# Side-chain changes in a nanobody against a GNAT family acetyltransferase

An aspartate stands out among the glycines, leucines and proline that form one patch of the target, a GNAT family acetyltransferase from Bacillaceae. It offers a hydrogen-bond acceptor in otherwise largely nonpolar company.

Target sequence: MEVKSARLKLFPVTLDLAQTLMKNSLAFYYKFQLPWNKNWPHDGLRALLPMYAERLENNPEELGFGPWVIIDLEEEHVIGDIGFKGLPDEDGNIEVGYHIVASERNFGFASEAVDALCQWAFRQENVKGIEAQCDKGNIPSQKVLINNGFNHTGRSQDILVFKKDKTPKDHKQNTFHEGI

Starting nanobody sequence: EVQLVESGGGLVQPGGSLRLSCAASGFSISSTGMSWVRQAPGKGLEWIGRISSGGSTEYNPSLKSLVTISRDNSKNTLYLQMNSLRAEDTATYYCARSRDDLRKDSLWPWQSDYWGQGTTVTVSS

The predicted pose of the binder on its target:
Amino acid sequence: MEVKSARLKLFPVTLDLAQTLMKNSLAFYYKFQLPWNKNWPHDGLRALLPMYAERLENNPEELGFGPWVIIDLEEEHVIGDIGFKGLPDEDGNIEVGYHIVASERNFGFASEAVDALCQWAFRQENVKGIEAQCDKGNIPSQKVLINNGFNHTGRSQDILVFKKDKTPKDHKQNTFHEGI
Amino acid sequence: EVQLVESGGGLVQPGGSLRLSCAASGFSISSTGMSWVRQAPGKGLEWIGRISSGGSTEYNPSLKSLVTISRDNSKNTLYLQMNSLRAEDTATYYCARSRDDLRKDSLWPWQSDYWGQGTTVTVSS
């Protein structure tokens, strides 16, 4: 299971990869023959991994609906992680989040990864919408979401909520020529 | 301003019990998810468990038999009860706020946005 864009390769954290990262993150870099980056995996991802591994053991269908690794195709190094916070809910919604390693920010990688992974997600069974949150002061992330077709749908204190809806498989005929 | 202050750490004998507290200010702990995380000396962070805004709990499978997370909304305080403590439970313990309550099954350590300064627990063998 792999997703590609112009500059990026995305692959999900499998059970084996989660266990590798939990035990020894250097083993990941050796196995994939990637340049060492001490800043990845970051602590939020490392803290997630034990629970995520248990979920995958019990529910293999969660693969793809958790964390994914982002790799630069040309230079073959880690850009960060992106992914979903679980399986679609009863309304078909999932939530996306991402973390770009600091040295890789401001090259449009977040926007490119979000675009590619959202396209993958909408091809999956029961995915009808993708939600995201960002701080109201985080203008770059708001632009990433808006440029990826997310619409501002709500607010909770200082947090903006965004949503991108699935384009139906034959949707283009129903929305293409309003009024003609 | 959001603040999280952990307390209740200290020295405890193997097999003993300890309850940690996390006093929150600047927000209501019932309006969001909350997590406990620990860091043993020389190791990375290890997620312990979470309580959702609705009161549901979930735990790290390796720690599930040792810990219980609870809260007192009237005191705006999160608790971690630890039992049958062992030397490997020596760590700095942190509480963290999660912003993942948009969904029931969110992967909440990934989205913790505010962390306390920690309280140290030493289990002397």
């Amino acid at each position: 299971m792999e997703v590609k864009s112009a500059r990026l390769k995305l692959f999900p954290v499998t059970l084996d990869l989660a266990q590798t990262l939990m035990k020894n993150s250097l083993a990941f870099y050796y196995k994939f023959q990637l340049p060492w980056n001490k800043n990845w995996p970051h602590d939020g991802l490392r803290a997630l991994l034990p629970m995520y591994a248990e979920r995958l053991e019990n529910n293999p269908e969660e693969l793809g609906f958790g964390p994914w690794v982002i790799i630069d195709l040309e230079e073959e190094h880690v850009i960060g992680d992106i992914g979903f916070k679980g399986l679609p809910d009863e309304d078909g919604n999932i939530e996306v989040g991402y973390h770009i390693v600091a040295s890789e920010r401001n090259f449009g990688f977040a926007s490119e990864a979000v675009d590619a992974l959202c396209q993958w997600a909408f091809r999956q069974e029961n995915v009808k919408g993708i939600e995201a949150q960002c701080d109201k002061g985080n203008i770059p992330s708001q632009k990433v979401l808006i440029n990826n077709g997310f619409n501002h749908t709500g607010r909770s204190q200082d947090i903006l909520v965004f949503k991108k809806d699935k384009t139906p498989k034959d949707h283009k005929q129903n929305t293409f020529h309003e009024g003609i | 301003e959001v603040q999280l202050v952990e307390s209740g750490g200290g020295l405890v004998q193997p097999g003993g019990s300890l309850r940690l507290s996390c006093a929150a200010s600047g927000f209501s702990i019932s309006s969001t998810g909350m997590s406990w995380v620990r860091q043993a000396p020389g190791k990375g962070l290890e997620w312990i468990g979470r309580i959702s805004s609705g009161g549901s709990t979930e735990y790290n499978p390796s720690l599930k038999s040792l810990v219980t997370i609870s809260r007192d909304n009237s005191k705006n305080t999160l608790y971690l009860q630890m039992n049958s403590l062992r030397a490997e439970d020596t760590a700095t313990y942190y509480c963290a706020r999660s912003r993942d309550d948009l969904r029931k099954d969110s992967l909440w350590p990934w989205q913790s946005d505010y962390w306390g300064q920690g309280t140290t627990v030493t289990v002397s063998s």

All structures and outcomes here were computed, not measured in an assay. Numbering is sequential along each chain and follows no antibody scheme.

In the starting design, the binder's Trp110, in the CDR3 loop, donated a hydrogen bond to that aspartate, Asp81. Other CDR3 residues reached across the target's strands, while the nanobody framework met its helical residues Asp43, Ala47 and Met51. Each mutant was made from the best design so far, the current lead, and ranked against it.

## W108V and W110P

The changes modeled here were W108V and W110P, and they appeared to impair binding. The binder's Trp108 had rested on target Met51, while Trp110 had bonded to Asp81 and lain against target Leu48, Gly66, Pro67, Ile82 and Gly83. The mutant could not be placed reliably on the target. Loss of aromatic surface is a plausible cause, but the two effects could not be separated.

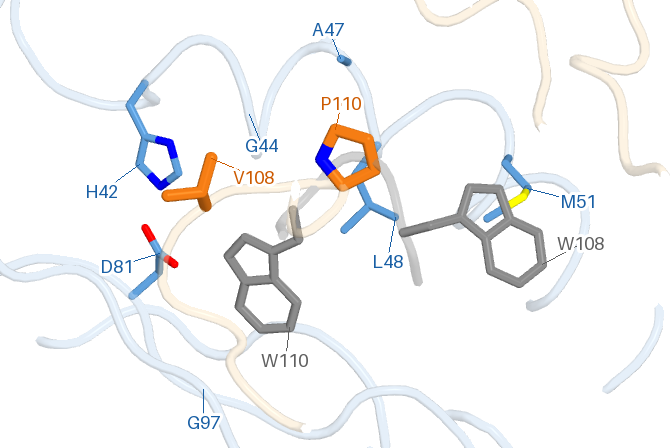
W108V and W110P laid onto the earlier pose near target Leu48, Met51 and Asp81, with old side chains gray, new ones orange and target residues blue. Dashes in these pictures mark polar contacts in a single prediction; only those that persist from model to model count as bonds in the text.

## R99N

With R99N in place, the target was predicted to be engaged worse than by the current lead. Arg99 of CDR3 had formed a salt bridge with target Asp135 and contacted Ile159. Asparagine is shorter and neutral, so it presumably could not replace that pairing, although the mutant's position was too uncertain to confirm this.

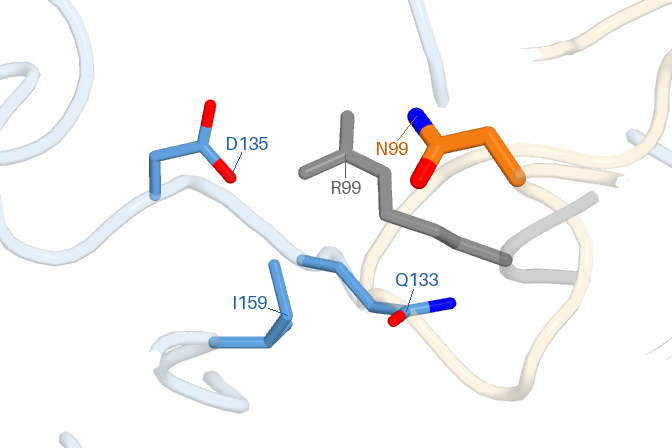
R99N laid onto the earlier pose, with target Gln133, Asp135 and Ile159.

## R103N

The predicted affinity conferred by R103N trailed that of the current lead. Arg103 of CDR3 had hydrogen-bonded to the target backbone at Lys85 and Leu87 and lain along Gly86 and Ile94. No dependable pose emerged. Asparagine can also donate hydrogen bonds, but probably lacked the reach.

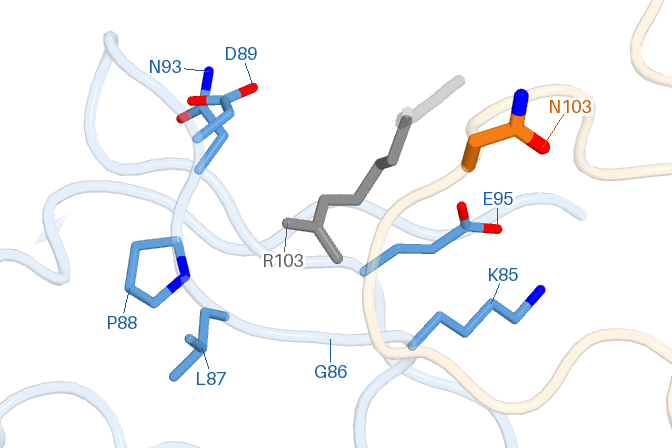
R103N laid onto the earlier pose, with target Lys85, Gly86 and Leu87.

## R97T

R97T made the nanobody bind worse in the prediction. Arg97, at the base of CDR3, had no consistent contact with the target, and the mutant's placement was uncertain, so contacts did not explain the result. A role in supporting the loop is one possibility.

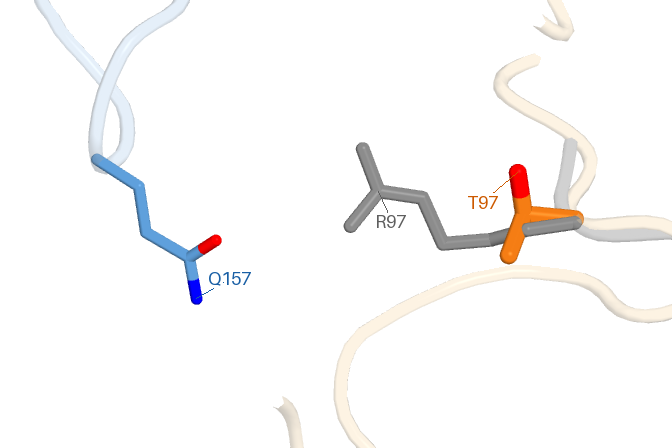
R97T laid onto the earlier pose, with target Gln157.

## T32R

Following T32R, predicted binding was enhanced, and the mutant became the current lead. Thr32 of CDR1 had made no lasting contact, whereas Arg32 formed a salt bridge with target Asp135 and lay against Ile159. Arginine suits such a pair, offering a charged tip and a nonpolar stem.

The binder's Arg99 gave up those same partners. Its Asp100 gained a salt bridge with target Lys85 and contact with Gln133, but also approached the like charge of Glu95, so the benefit may have reflected the whole rearrangement.

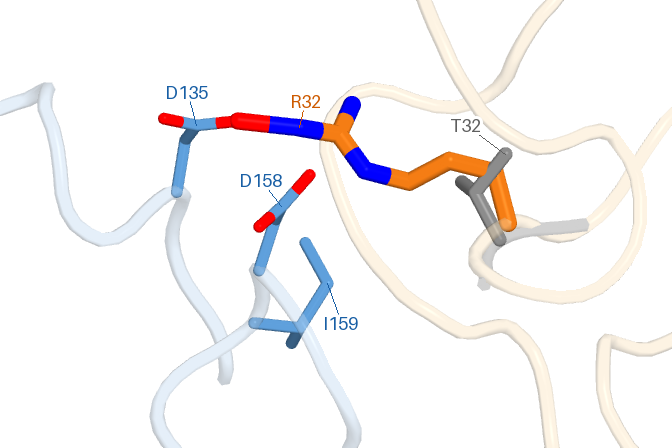
T32R, with the old binder laid onto the new pose beside target Asp135 and Ile159.

## D100W

When D100W was modeled, it appeared to impair binding severely. The binder's Asp100 had paired with target Lys85, close to Glu95 and Gln133. Tryptophan removed the charge and added a large ring that may not have fitted against the strands, though no trustworthy pose was available to show this.

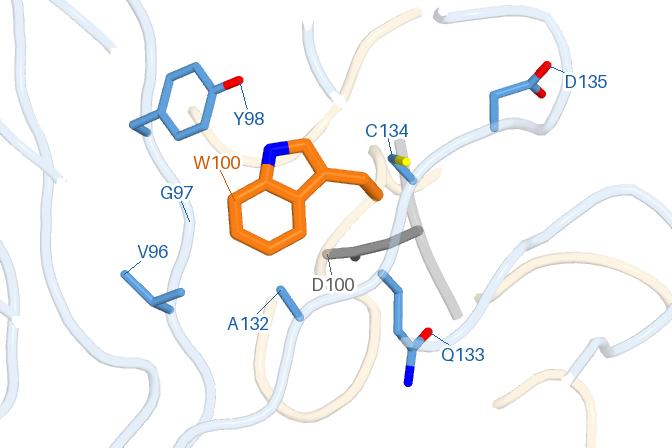
D100W laid onto the earlier pose, with target Gly97, Tyr98 and Gln133.

## D101S and W108P

With D101S and W108P in place, modeled engagement was better than for the current lead, and both were carried forward. The binder's Asp101 had made a backbone hydrogen bond to target Gln133, whereas Ser101 only grazed Glu95. Trp108 had by now only brushed target Leu48 and Met51, and Pro108 sat properly against both.

Elsewhere, the binder's Asp100 left target Lys85 and the repelling Glu95, while its Leu102 gained contact with Glu95 and Glu131. Less negative charge near these glutamates may have helped, as may a compact, loop-stiffening proline, but neither change was tested alone.

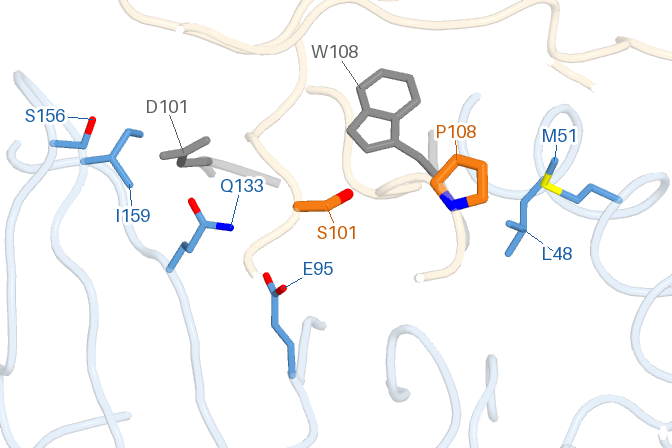
D101S and W108P, with target Leu48, Met51, Glu95 and Gln133.

## S101T and S112L

The computed affinity conferred by S101T and S112L far exceeded that of the current lead, and both were kept. At binder position 101, a faint contact with target Glu95 gave way to an equally faint one with Gln133. Ser112 had no regular partner, but Leu112 settled against target Gly44. A helical glycine leaves exposed backbone that a nonpolar side chain can cover. That is an attractive explanation, although the threonine's share remained unknown.

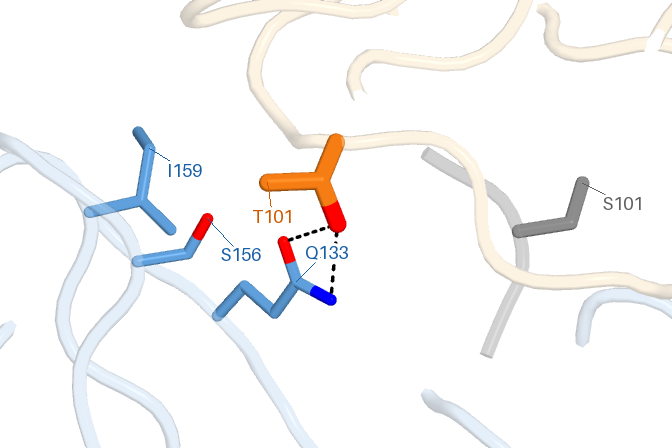
S101T, with the old binder laid onto the new pose near target Gln133, Ser156 and Ile159.

## D105L

D105L made the nanobody bind about the same in the model and was not retained. Asp105 of CDR3 had no stable contact in the current lead, while Leu105 leaned on target Lys85. An added contact thus did not guarantee a better design.

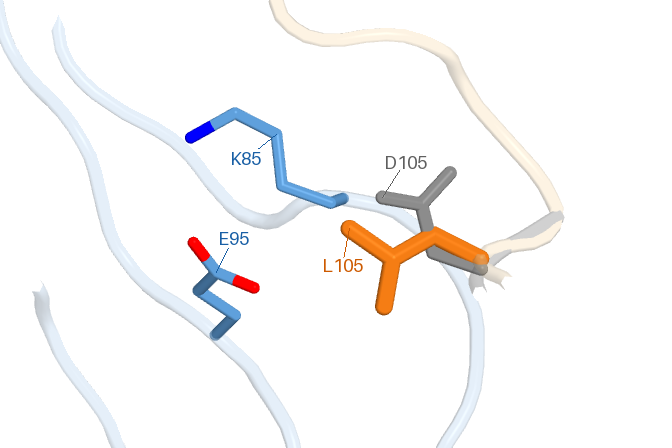
D105L, with target Lys85 and Glu95.

## R99V

Following R99V, predicted binding was enhanced, giving a new current lead. The binder's Arg99 had been hydrogen-bonded to the backbone of target Tyr98, and Val99 instead rested on Gln133. The binder's Arg103 gained contact with target Asp89 and Asn93, while its Pro61 left Met51.

The contrast with R99N may reflect context as well as chemistry. With Arg32 now serving target Asp135, position 99 was probably free to take a small nonpolar residue.

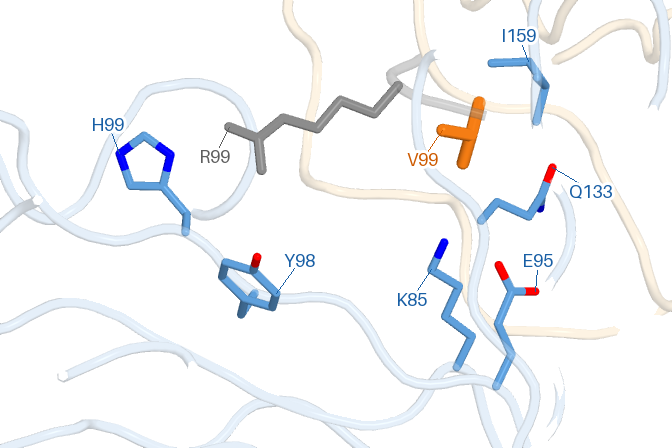
R99V, with target Glu95, Tyr98 and Gln133.

## S30G

The change modeled in this case was S30G, and it appeared to leave binding essentially unaffected. Ser30 of CDR1 had skimmed target Gln157, and Gly30 made a backbone hydrogen bond to it. Such a bond may gain little over bonding to water. Serine was retained.

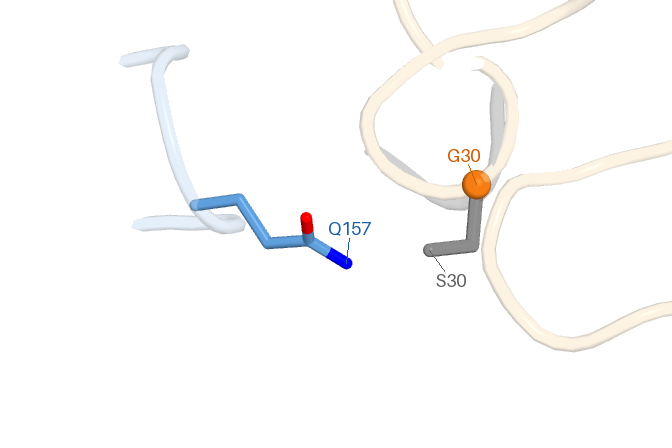
S30G, with target Gln157.

## D100F and W110G

With D100F and W110G in place, the target was predicted to be engaged far worse than by the current lead. The binder's Asp100 had made a backbone hydrogen bond to target Gln133. Its Trp110 had bonded to Asp81 amid target Gly44, Leu45, Leu48, Pro67, Gly83 and Phe84. The mutant had no reliable placement. Either change could have been responsible, since glycine removed the whole indole and phenylalanine echoed the bulk of D100W.

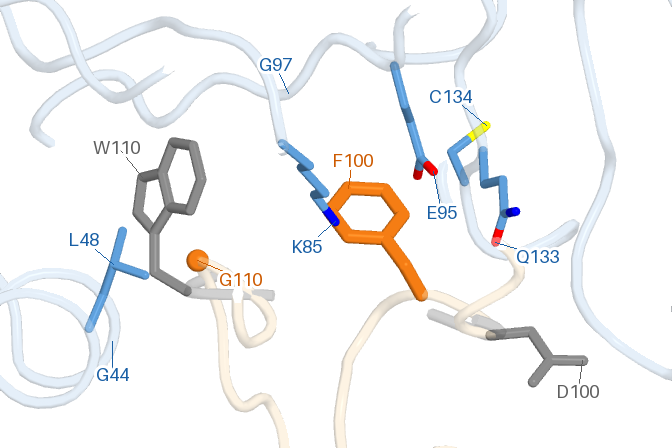
D100F and W110G, with target Gly44, Leu48, Lys85 and Gln133.

## S31H

The expected affinity with S31H roughly equaled that of the current lead, which stayed in place. Serine and histidine at this CDR1 position both contacted target Gln157, so the larger ring found no new partner.

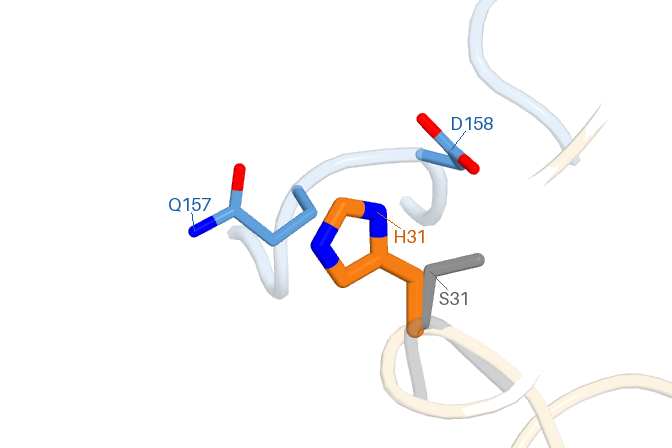
S31H, with target Gln157 and Asp158.

## W110L

W110L made the nanobody bind worse in the prediction. Leu110 kept contact with target Gly83 and reached Gly97, but lost the tryptophan's hydrogen bond to Asp81 and its contacts with Gly44, Leu45, Leu48, Pro67 and Phe84. This single change suggested that nonpolar character was not enough, and that the patch favored the indole's breadth, its NH donor, or both.

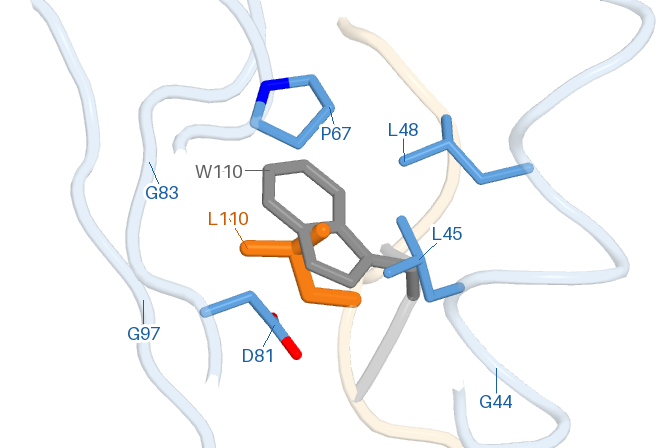
W110L, with target Leu48, Pro67, Asp81, Gly83 and Gly97.

## S30I and W110S

Following S30I and W110S, computed binding was reduced. The binder's Ile30, like serine, only grazed target Gln157. Ser110 made glancing contacts with target His42, Gly44, Leu45 and Leu48 and no bond to Asp81. In light of W110L, loss of the indole was the likelier cause. A new hydrogen bond from binder Gln111 to the backbone of target Tyr98 apparently did not compensate.

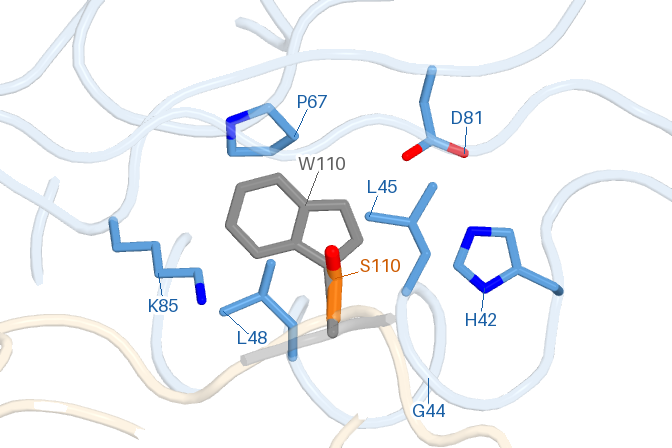
W110S, with target His42, Gly44, Leu45, Leu48 and Asp81.

## S30Q and R32G

Modeled together, S30Q and R32G appeared to impair binding. The binder's Gln30 lightly met target Ser156 and Gln157. Gly32 lost the arginine's salt bridge to target Asp135 and scarcely reached Ile159. The binder's Arg97 took over Asp135, but without rescuing the mutant. Together with T32R, this pointed to position 32, although an effect of Gln30 could not be excluded.

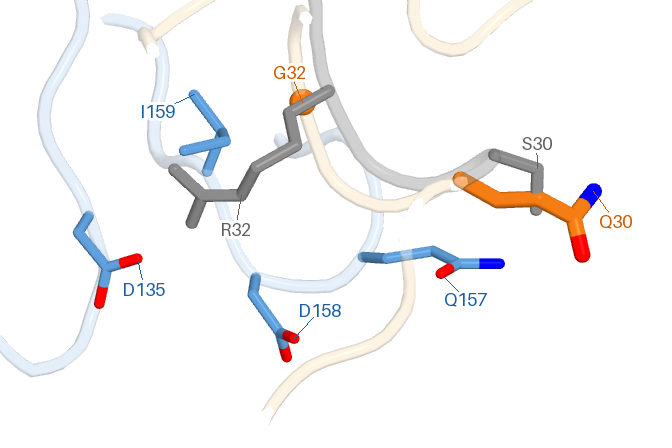
S30Q and R32G, with target Asp135, Gln157 and Ile159.

## The combination of T32R, R99V, D101T, W108P and S112L

The best design overall was the lead established by R99V. Its predicted binding was far better than that of the start, and its interface was modeled with confidence.

Final sequence: EVQLVESGGGLVQPGGSLRLSCAASGFSISSRGMSWVRQAPGKGLEWIGRISSGGSTEYNPSLKSLVTISRDNSKNTLYLQMNSLRAEDTATYYCARSVDTLRKDSLPPWQLDYWGQGTTVTVSS

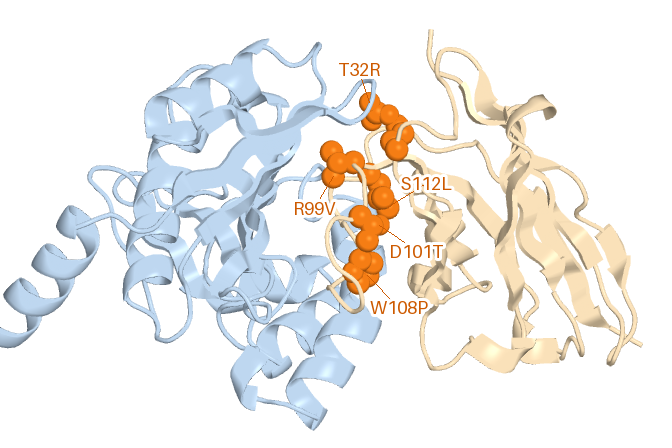
The final complex, with the target pale blue, the binder pale orange and side chains that differ from the start as orange spheres.

## What the target favors in a binder

The predictions favored tryptophan at binder position 110, spanning the nonpolar patch and bonding to target Asp81. They also favored arginine at 32 for target Asp135 and Ile159, and at 103, where it finally formed salt bridges with target Asp89 and Glu131.

Nonpolar side chains filled out the interface. Val99 suited target Gln133 once Arg32 was present. Pro108 covered target Leu48 and Met51, and Leu112 covered Gly44, though each arrived with a change at 101. The binder's Leu102, Leu107 and framework Leu45 and Trp47 also made contact, but were never varied. Single changes at 30, 31 and 105 made little difference.

The predictions argued against smaller residues at binder position 110, bulky aromatics at 100, and shortening the arginine at 103 or, probably, at 32. They also favored keeping Arg97, even though it had no steady contact with the target in the final design.